# Reading a nanobody interface with a DUF6578 protein

The target is a DUF6578 domain-containing protein from Micropruina sp., and the sequence used here may be just one domain of it. The site is a stretch of β-strand with its neighbouring loops, offering backbone hydrogen bonds, nonpolar surface and charges of both signs.

Target sequence: MTVEIVVGGWEHECCGPEIRLNDIVRWDVRAGADGVRHATHHQVEDVSGTVRGRVAELALLDQATGGRIPIDRVPSGGALVGNQAADDPMVTRLDTGETVRLSGAAQFLVCVQPG

Starting nanobody: QVQLVESGGGLVQTGGSLRLSCAASGRTFSLKVMGWFRQAPGKEREFVSSIELSDGTTFYANSVKGRFTISRDNAKNTVYLQMNSLKAEDTAVYYCAAGPGSRVIVNRGNGYVYWGQGTQVTVSS

In silico complex, binder last:
């Protein structure tokens, strides 16, 4: 069973790392107002749990439709906002093969296989 | 604010064993995860193993599963890597790493804030 975690916003823009498929993560999460898990490293008093496992899927969230666009990677926060970063804000849509440039407004879903 | 000191490296024959130690000092109460990475000459640093300090949950690279065991002694702020059935491809500098654990990519080293200076392991035939 996969666990779904939202990544984005100011915490990711500040200092969030690039995330790749098959990364092994150990992340603190908080419950957002929507009841969905959000990765956090600055809101430690709001942590509701820890998620550990392998990144099995990555998606760009389409806030207007609630849909998910499968992508090959999540850019680092620095890449998304134009700060110095080792990576870039380009992602490949896995459903189309199209390369898309993203910005700091983007939000992502990270699906983790526990264990 | 945290210092990591590795020890236990050395020269060993293929099939042999070594035990590495990593002692943490300083503000260690903030640490939640510790682990080992290694780097052979001309290669990128690669993940070996890590352990959650609170509950002992472990992770291993596929290349070392069944041969290496990570363990902890929280009273001494020390983790160990028992390396058995050593192969020539295990030759590398082994680095201890540690961090607060809040947002760690275990197998790429992101979120490990503190790093040791490394200890050489050489496996000869």
């Amino acid at each position: 069973m996969t666990v779904e975690i939202v990544v984005g916003g100011w915490e990711h823009e500040c200092c969030g790392p690039e995330i790749r498929l098959n990364d092994i993560v150990r992340w603190d999460v908080r419950a957002g107002a929507d009841g969905v898990r959000h990765a956090t490293h600055h809101q430690v008093e709001d942590v509701s749990g820890t998620v550990r496992g392998r990144v099995a899927e990555l998606a760009l969230l389409d806030q207007a439709t609630g849909g998910r666009i499968p992508i090959d990677r999540v850019p680092s926060g620095g890449a998304l906002v134009g700060n110095q970063a080792a990576d870039d804000p380009m992602v490949t849509r896995l459903d189309t093969g199209e390369t898309v440039r993203l910005s700091g407004a983007a939000q992502f879903l990270v699906c983790v296989q526990p264990g | 604010q945290v210092q990591l000191v590795e020890s236990g490296g050395g020269l060993v024959q293929t099939g042999g064993s070594l035990r590495l130690s990593c002692a943490a000092s300083g503000r260690t109460f903030s640490l939640k995860v510790m682990g080992w990475f290694r780097q052979a000459p001309g290669k990128e640093r690669e993940f070996v193993s890590s352990i959650e300090l609170s509950d002992g949950t472990t992770f291993y690279a596929n290349s070392v599963k069944g041969r290496f065991t990570i363990s902890r002694d929280n009273a001494k702020n020390t983790v160990y890597l028992q390396m058995n059935s050593l192969k020539a491809e295990d030759t590398a500098v082994y680095y201890c790493a540690a961090g607060p654990g809040s947002r760690v990519i275990v197998n790429r080293g992101n979120g490990y804030v503190y790093w040791g200076q490394g200890t050489q392991v050489t496996v000869s035939s």

Residues are numbered sequentially along each chain, without an antibody numbering scheme. All structures and outcomes here are computed predictions, and real binding may differ.

At the start, the binder's CDR3 loop lies along the strand, pairing the backbones of V104 and V106 with those of target R26 and I24. In CDR2, binder E52 forms salt bridges with target R26 and R52, and binder D55 forms one with target R52. Each step mutates the best design so far, which we call the template.

## CDR3 beside target R26

Step 1. Following G101→S, the complex is predicted to be far less stable. Binder G101 hydrogen bonds through its backbone to target R26, whereas the serine variant has no reliable placement on the target. Glycine allows backbone angles that other residues resist, so the loop may need that freedom. The starting design remains the template.

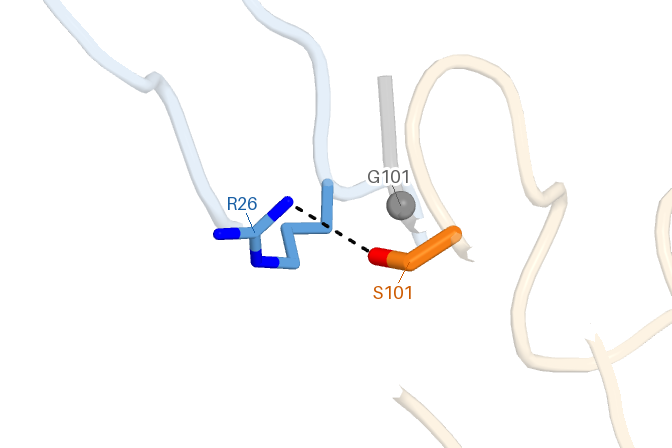
G101→S beside target R26, with the old side chain in gray, the new one in orange and target residues in blue. Throughout, dashed lines are the polar contacts of just the one model drawn; the text counts only contacts that most of the models share.

Step 2. Adding R103→K and V104→G to the binder should make binding tighter. Binder R103 hydrogen bonds to target H12 and rests against P17, W27, A39 and H41. The lysine keeps the P17 contact, bonds to the backbone of target C15, and uses its own backbone to bond to target W27, a role previously filled by binder V104. G104 retains the pairing with target R26.

The pose also shifts. Binder E52 loses both salt bridges, binder D55 switches from target R52 to R26, and binder F47 and F59 gain contacts with target I24 and R26, respectively. Removing the valine side chain may let the loop settle differently, but neither mutation can be credited alone. Both enter the template.

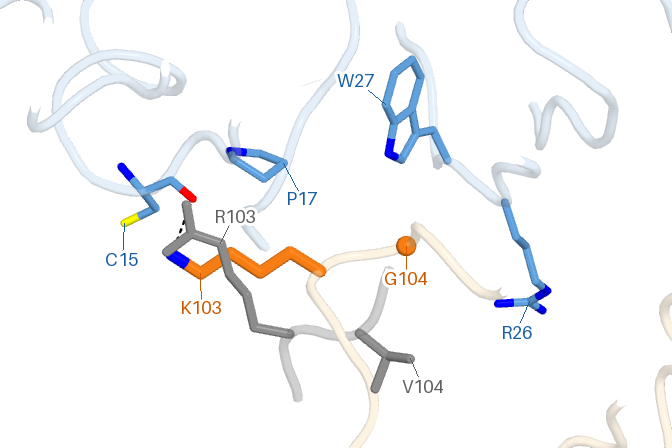
R103→K and V104→G near target C15, P17, R26 and W27, with the old binder laid onto the new pose.

Step 3. With D55→H and G104→S, the binder's predicted hold on the target loosens sharply. Histidine removes the negative charge that pairs with target R26, while serine adds a side chain where the binder meets that arginine's backbone. The variant's pose is uncertain, and either change could be responsible.

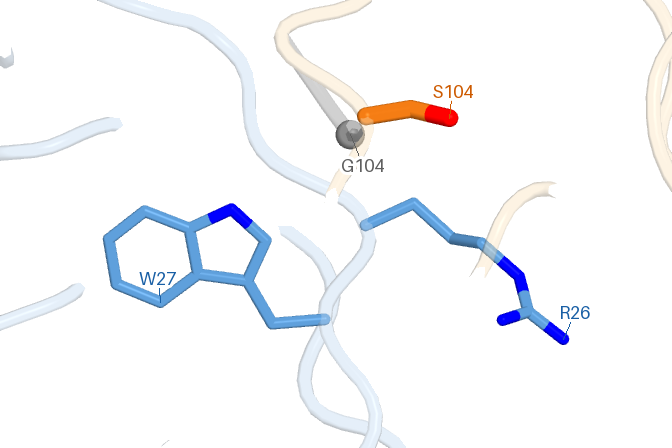
G104→S beside target R26 and W27.

Step 4. Following G104→S alone, the modelled complex is less stable. The backbone hydrogen bond to target R26 gives way to a glancing contact. Binder D55 loses its salt bridge, binder F59 trades target R26 for R52, and binder K103 leaves target P17. Even a small side chain seems to disturb the loop's seating. The larger loss in step 3 suggests that D55→H does additional harm there.

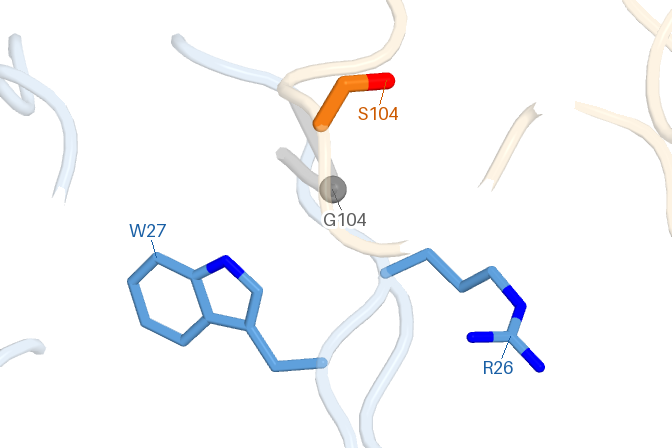
The single mutation G104→S, with target R26 and W27.

## CDR3 along target residues 17 to 27

Step 5. Introducing N107→L and R108→N should make binding much weaker. In the template, N107 hydrogen bonds to the backbones of target N22 and I24, which a leucine side chain cannot do. Binder R108 forms salt bridges with target E18 and D23 and bonds to the E18 backbone, and asparagine has neither its charge nor its reach. No dependable pose emerges, plausibly because this polar network is lost.

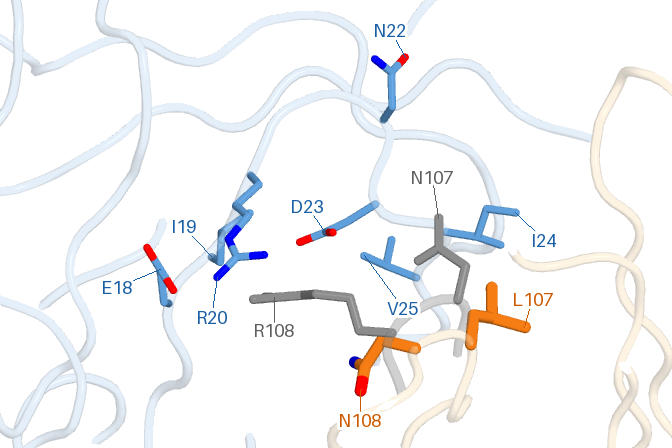
N107→L and R108→N laid onto the earlier pose, near target E18, R20, N22, D23 and I24.

Step 6. With G104→E and N107→R, the hold on the target is expected to loosen greatly. Glutamate brings bulk and charge to the backbone pairing with target R26. Arginine replaces a short amide that suits the backbones of target N22 and I24. The variant cannot be placed with confidence, so both explanations remain inferences.

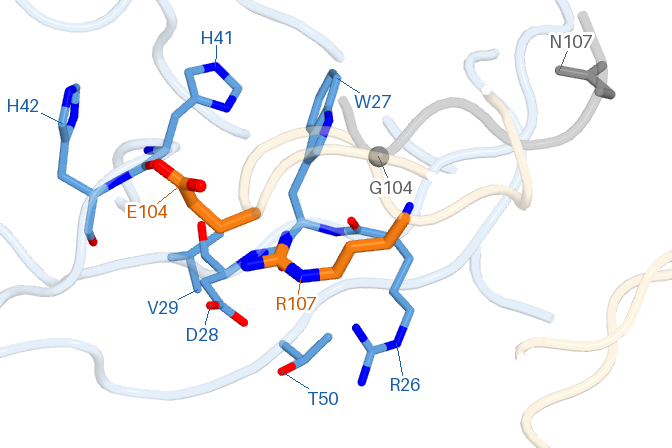
G104→E and N107→R laid onto the earlier pose, with target residues including R26, W27, D28 and H41.

Step 7. Following K103→R and R108→I, the computed complex is far less stable. Arginine preserves the charge at binder position 103 but may not reproduce lysine's bond to target C15. Isoleucine cannot replace the salt bridges from binder R108 to target E18 and D23. No clear pose is found, and the two effects cannot be separated.

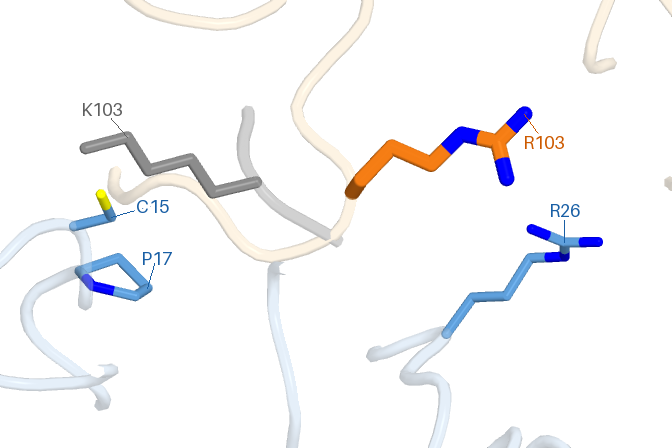
K103→R laid onto the earlier pose, beside target C15, P17 and R26.

Step 8. Adding I105→D should weaken binding greatly. Binder I105 lies against target P17 and D23. Aspartate would remove nonpolar surface from the proline and put one acid beside another, although the variant has no trustworthy pose to confirm this.

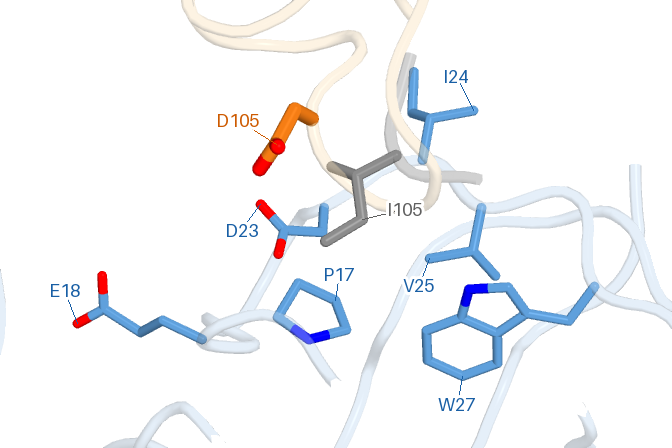
I105→D laid onto the earlier pose, among target P17, E18, D23, I24, V25 and W27.

Step 9. With I105→S, the predicted hold loosens sharply. The binder again finds no settled position. Serine is uncharged, so repulsion from target D23 cannot account for both results. The likelier common cause is the loss of isoleucine's fit against target P17 and D23.

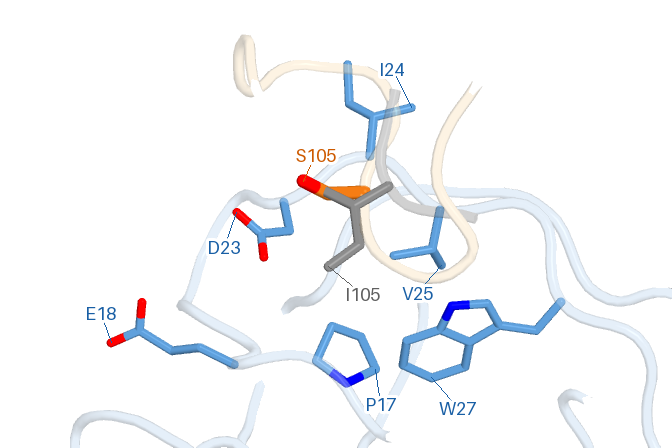
I105→S among target P17, E18, D23, I24, V25 and W27.

Step 10. Following G104→T, the complex is predicted to be less stable. The backbone pairing with target R26 survives, and that arginine gains a salt bridge from binder E52 and a hydrogen bond from binder G101. However, binder D55, K103 and R108 lose polar links to target R26, W27 and E18, respectively. As with serine, the cost seems to come through rearranged neighbours. The template is still the design from step 2.

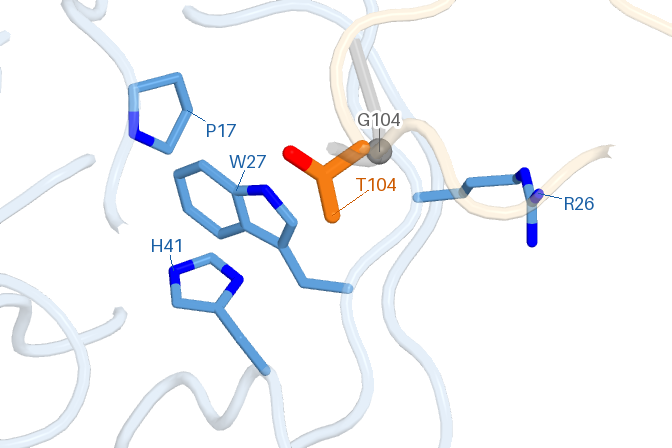
G104→T with target P17, R26, W27 and H41.

## CDR2 and CDR3 around the strand

Step 11. Adding V33→I and E52→Y should make binding tighter. Binder position 33, in CDR1, has no persistent target contact before or after. Binder E52 only grazes target R26 in the template, whereas tyrosine lies against it, and binder F59 gains a contact with target R52. An aromatic ring suits arginine's flat, charged end, though an indirect effect of I33 is also possible. Both mutations join the template.

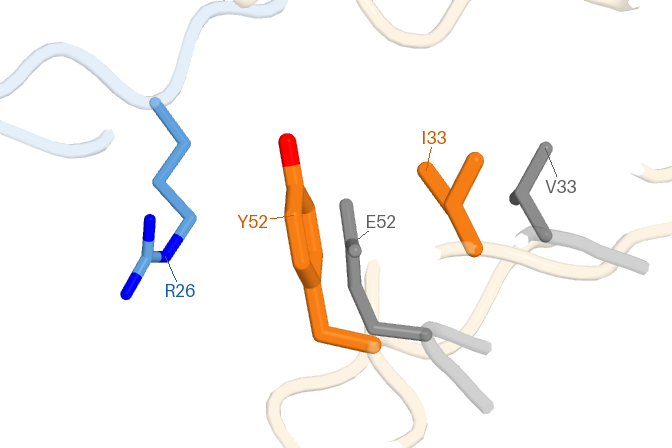
V33→I and E52→Y, shown with target R26.

Step 12. With Y52→F and I105→L, the modelled hold loosens greatly. Phenylalanine still meets target R26, while leucine keeps target P17 but loses D23. Binder F47 parts from target I24 and binder K103 loses its bond to target C15, although new contacts appear elsewhere along CDR3. The contacts do not readily explain so large a loss, which may reflect isoleucine's branching, tyrosine's hydroxyl or both.

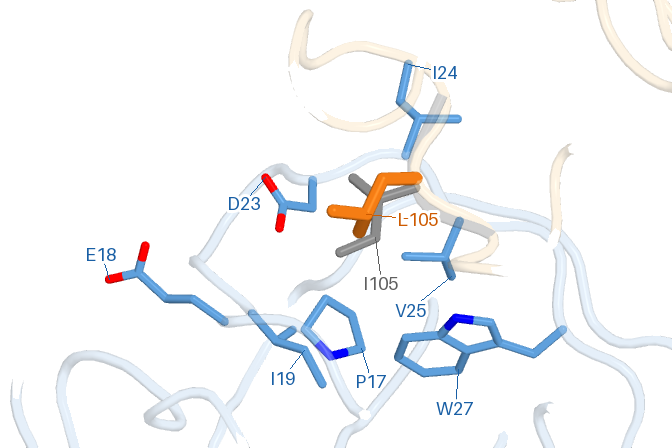
I105→L among target residues including P17, D23, I24 and W27.

Step 13. Following F59→L and G104→Y, the complex is expected to be far less stable. Leucine keeps target I24 and R52 but no longer reaches R26. Tyrosine lies against target P17, W27 and H41 and adds hydrogen bonds, yet the backbone pairing with R26 disappears. Binder K103 also loses its contacts with target C15, P17 and W27, suggesting that the ring gains its place by displacing a useful neighbour.

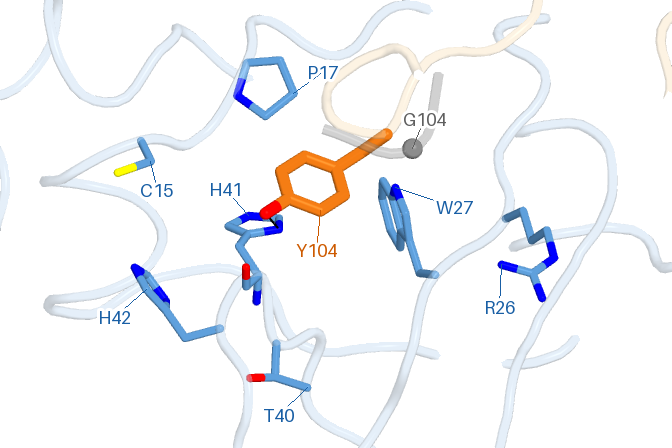
G104→Y among target residues including C15, P17, R26, W27 and H41.

Step 14. Introducing K103→M and R108→I should make binding much weaker. Methionine resembles lysine in length but lacks the amino group to bond with the target C15 backbone. Isoleucine offers no charge to target E18 and D23. The pose is unresolved, as in step 7, which casts suspicion on the shared R108→I without isolating it.

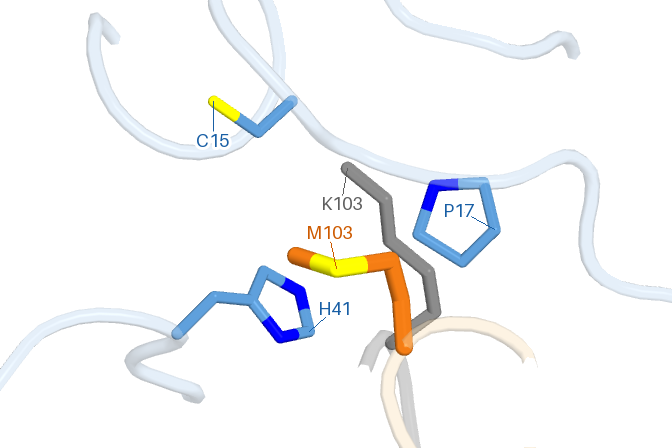
K103→M beside target C15, P17 and H41.

Step 15. With Y52→R and G104→W, the predicted hold loosens sharply. The new arginine touches target R26, bringing like charges together, and binder D55 loses its salt bridge there. Tryptophan behaves much like tyrosine at binder position 104: it contacts target P17, W27 and H41 and gives up the R26 pairing, while binder K103 loses target C15 and P17. Repulsion and crowding may both contribute.

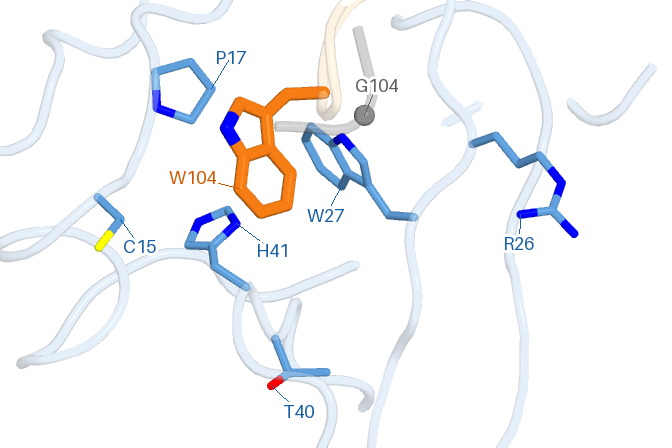
G104→W among target C15, P17, R26, W27, T40 and H41.

## CDR2 and the target arginines

Step 16. Following D55→E in the template from step 11, the modelled complex is more stable. Both acids form a salt bridge with target R26, so the contacts alone do not explain the gain. Glutamate's extra methylene may let the charges meet with less strain. E55 is carried into the template.

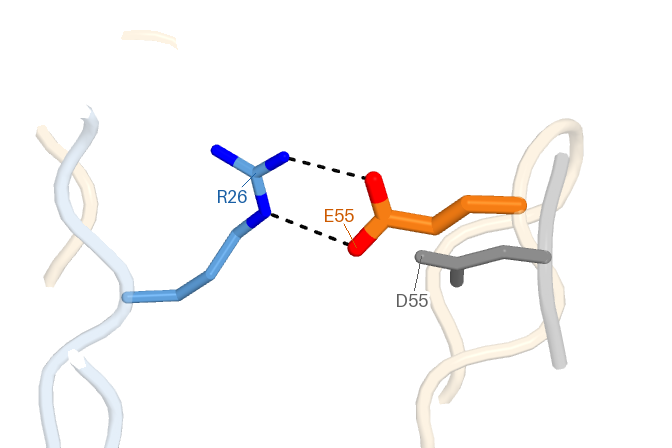
D55→E beside target R26.

Step 17. Adding Y52→E should make binding much weaker. Glutamate keeps contact with target R26 and even adds salt bridges to target R26 and R52, so the contacts would suggest the opposite. Perhaps stripping water from another acid near binder E55 costs more than the bridges return. Since I33 is retained, this result supports a role for the tyrosine itself.

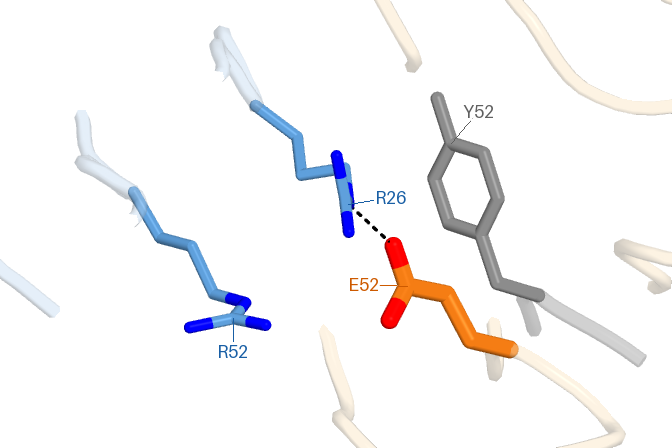
Y52→E with target R26 and R52.

## The whole interface

The best design is the template from step 16, carrying V33→I, E52→Y, D55→E, R103→K and V104→G. It is predicted to bind far better than the starting nanobody, and its interface is modelled with confidence.

Final sequence: QVQLVESGGGLVQTGGSLRLSCAASGRTFSLKIMGWFRQAPGKEREFVSSIYLSEGTTFYANSVKGRFTISRDNAKNTVYLQMNSLKAEDTAVYYCAAGPGSKGIVNRGNGYVYWGQGTQVTVSS

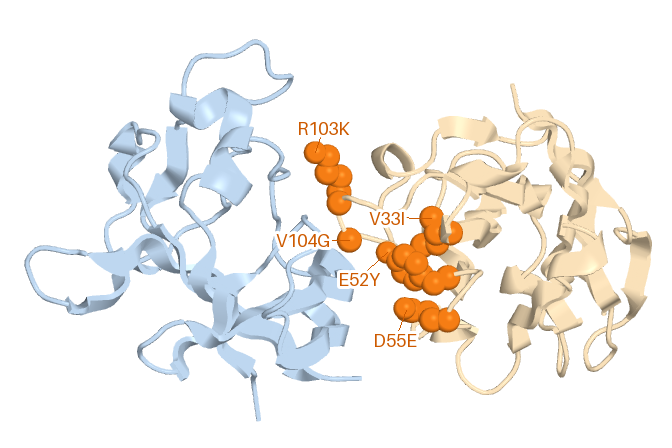
The final complex, with the target in pale blue, the binder in pale orange and side chains that differ from the start as orange spheres.

The predictions favor a CDR3 that pairs with the target strand, through binder G104 at target R26 and binder V106 at target I24. Around that pairing, they favor lysine at 103 to reach target C15, P17 and W27, and isoleucine at 105 against target P17 and D23. Binder N107 supplies an amide for the target backbone, and R108 a positive charge for target E18 and D23. The evidence for positions 103, 107 and 108 comes only from paired mutations.

In CDR2, the preferred partners for target R26 are a tyrosine at 52 and a long acid at 55. Binder F59 spans target I24, R26 and R52, supported by framework F47 on target I24 and binder T57 on target R52.

The predictions argue against adding a side chain at binder position 104, and against serine at 101 in the starting pose. They also disfavor small polar residues at 105, either charge at 52, and removing the polar groups that 107 and 108 present to the target. Above all, they discourage gaining new contacts at the expense of the backbone pairing and its neighbours.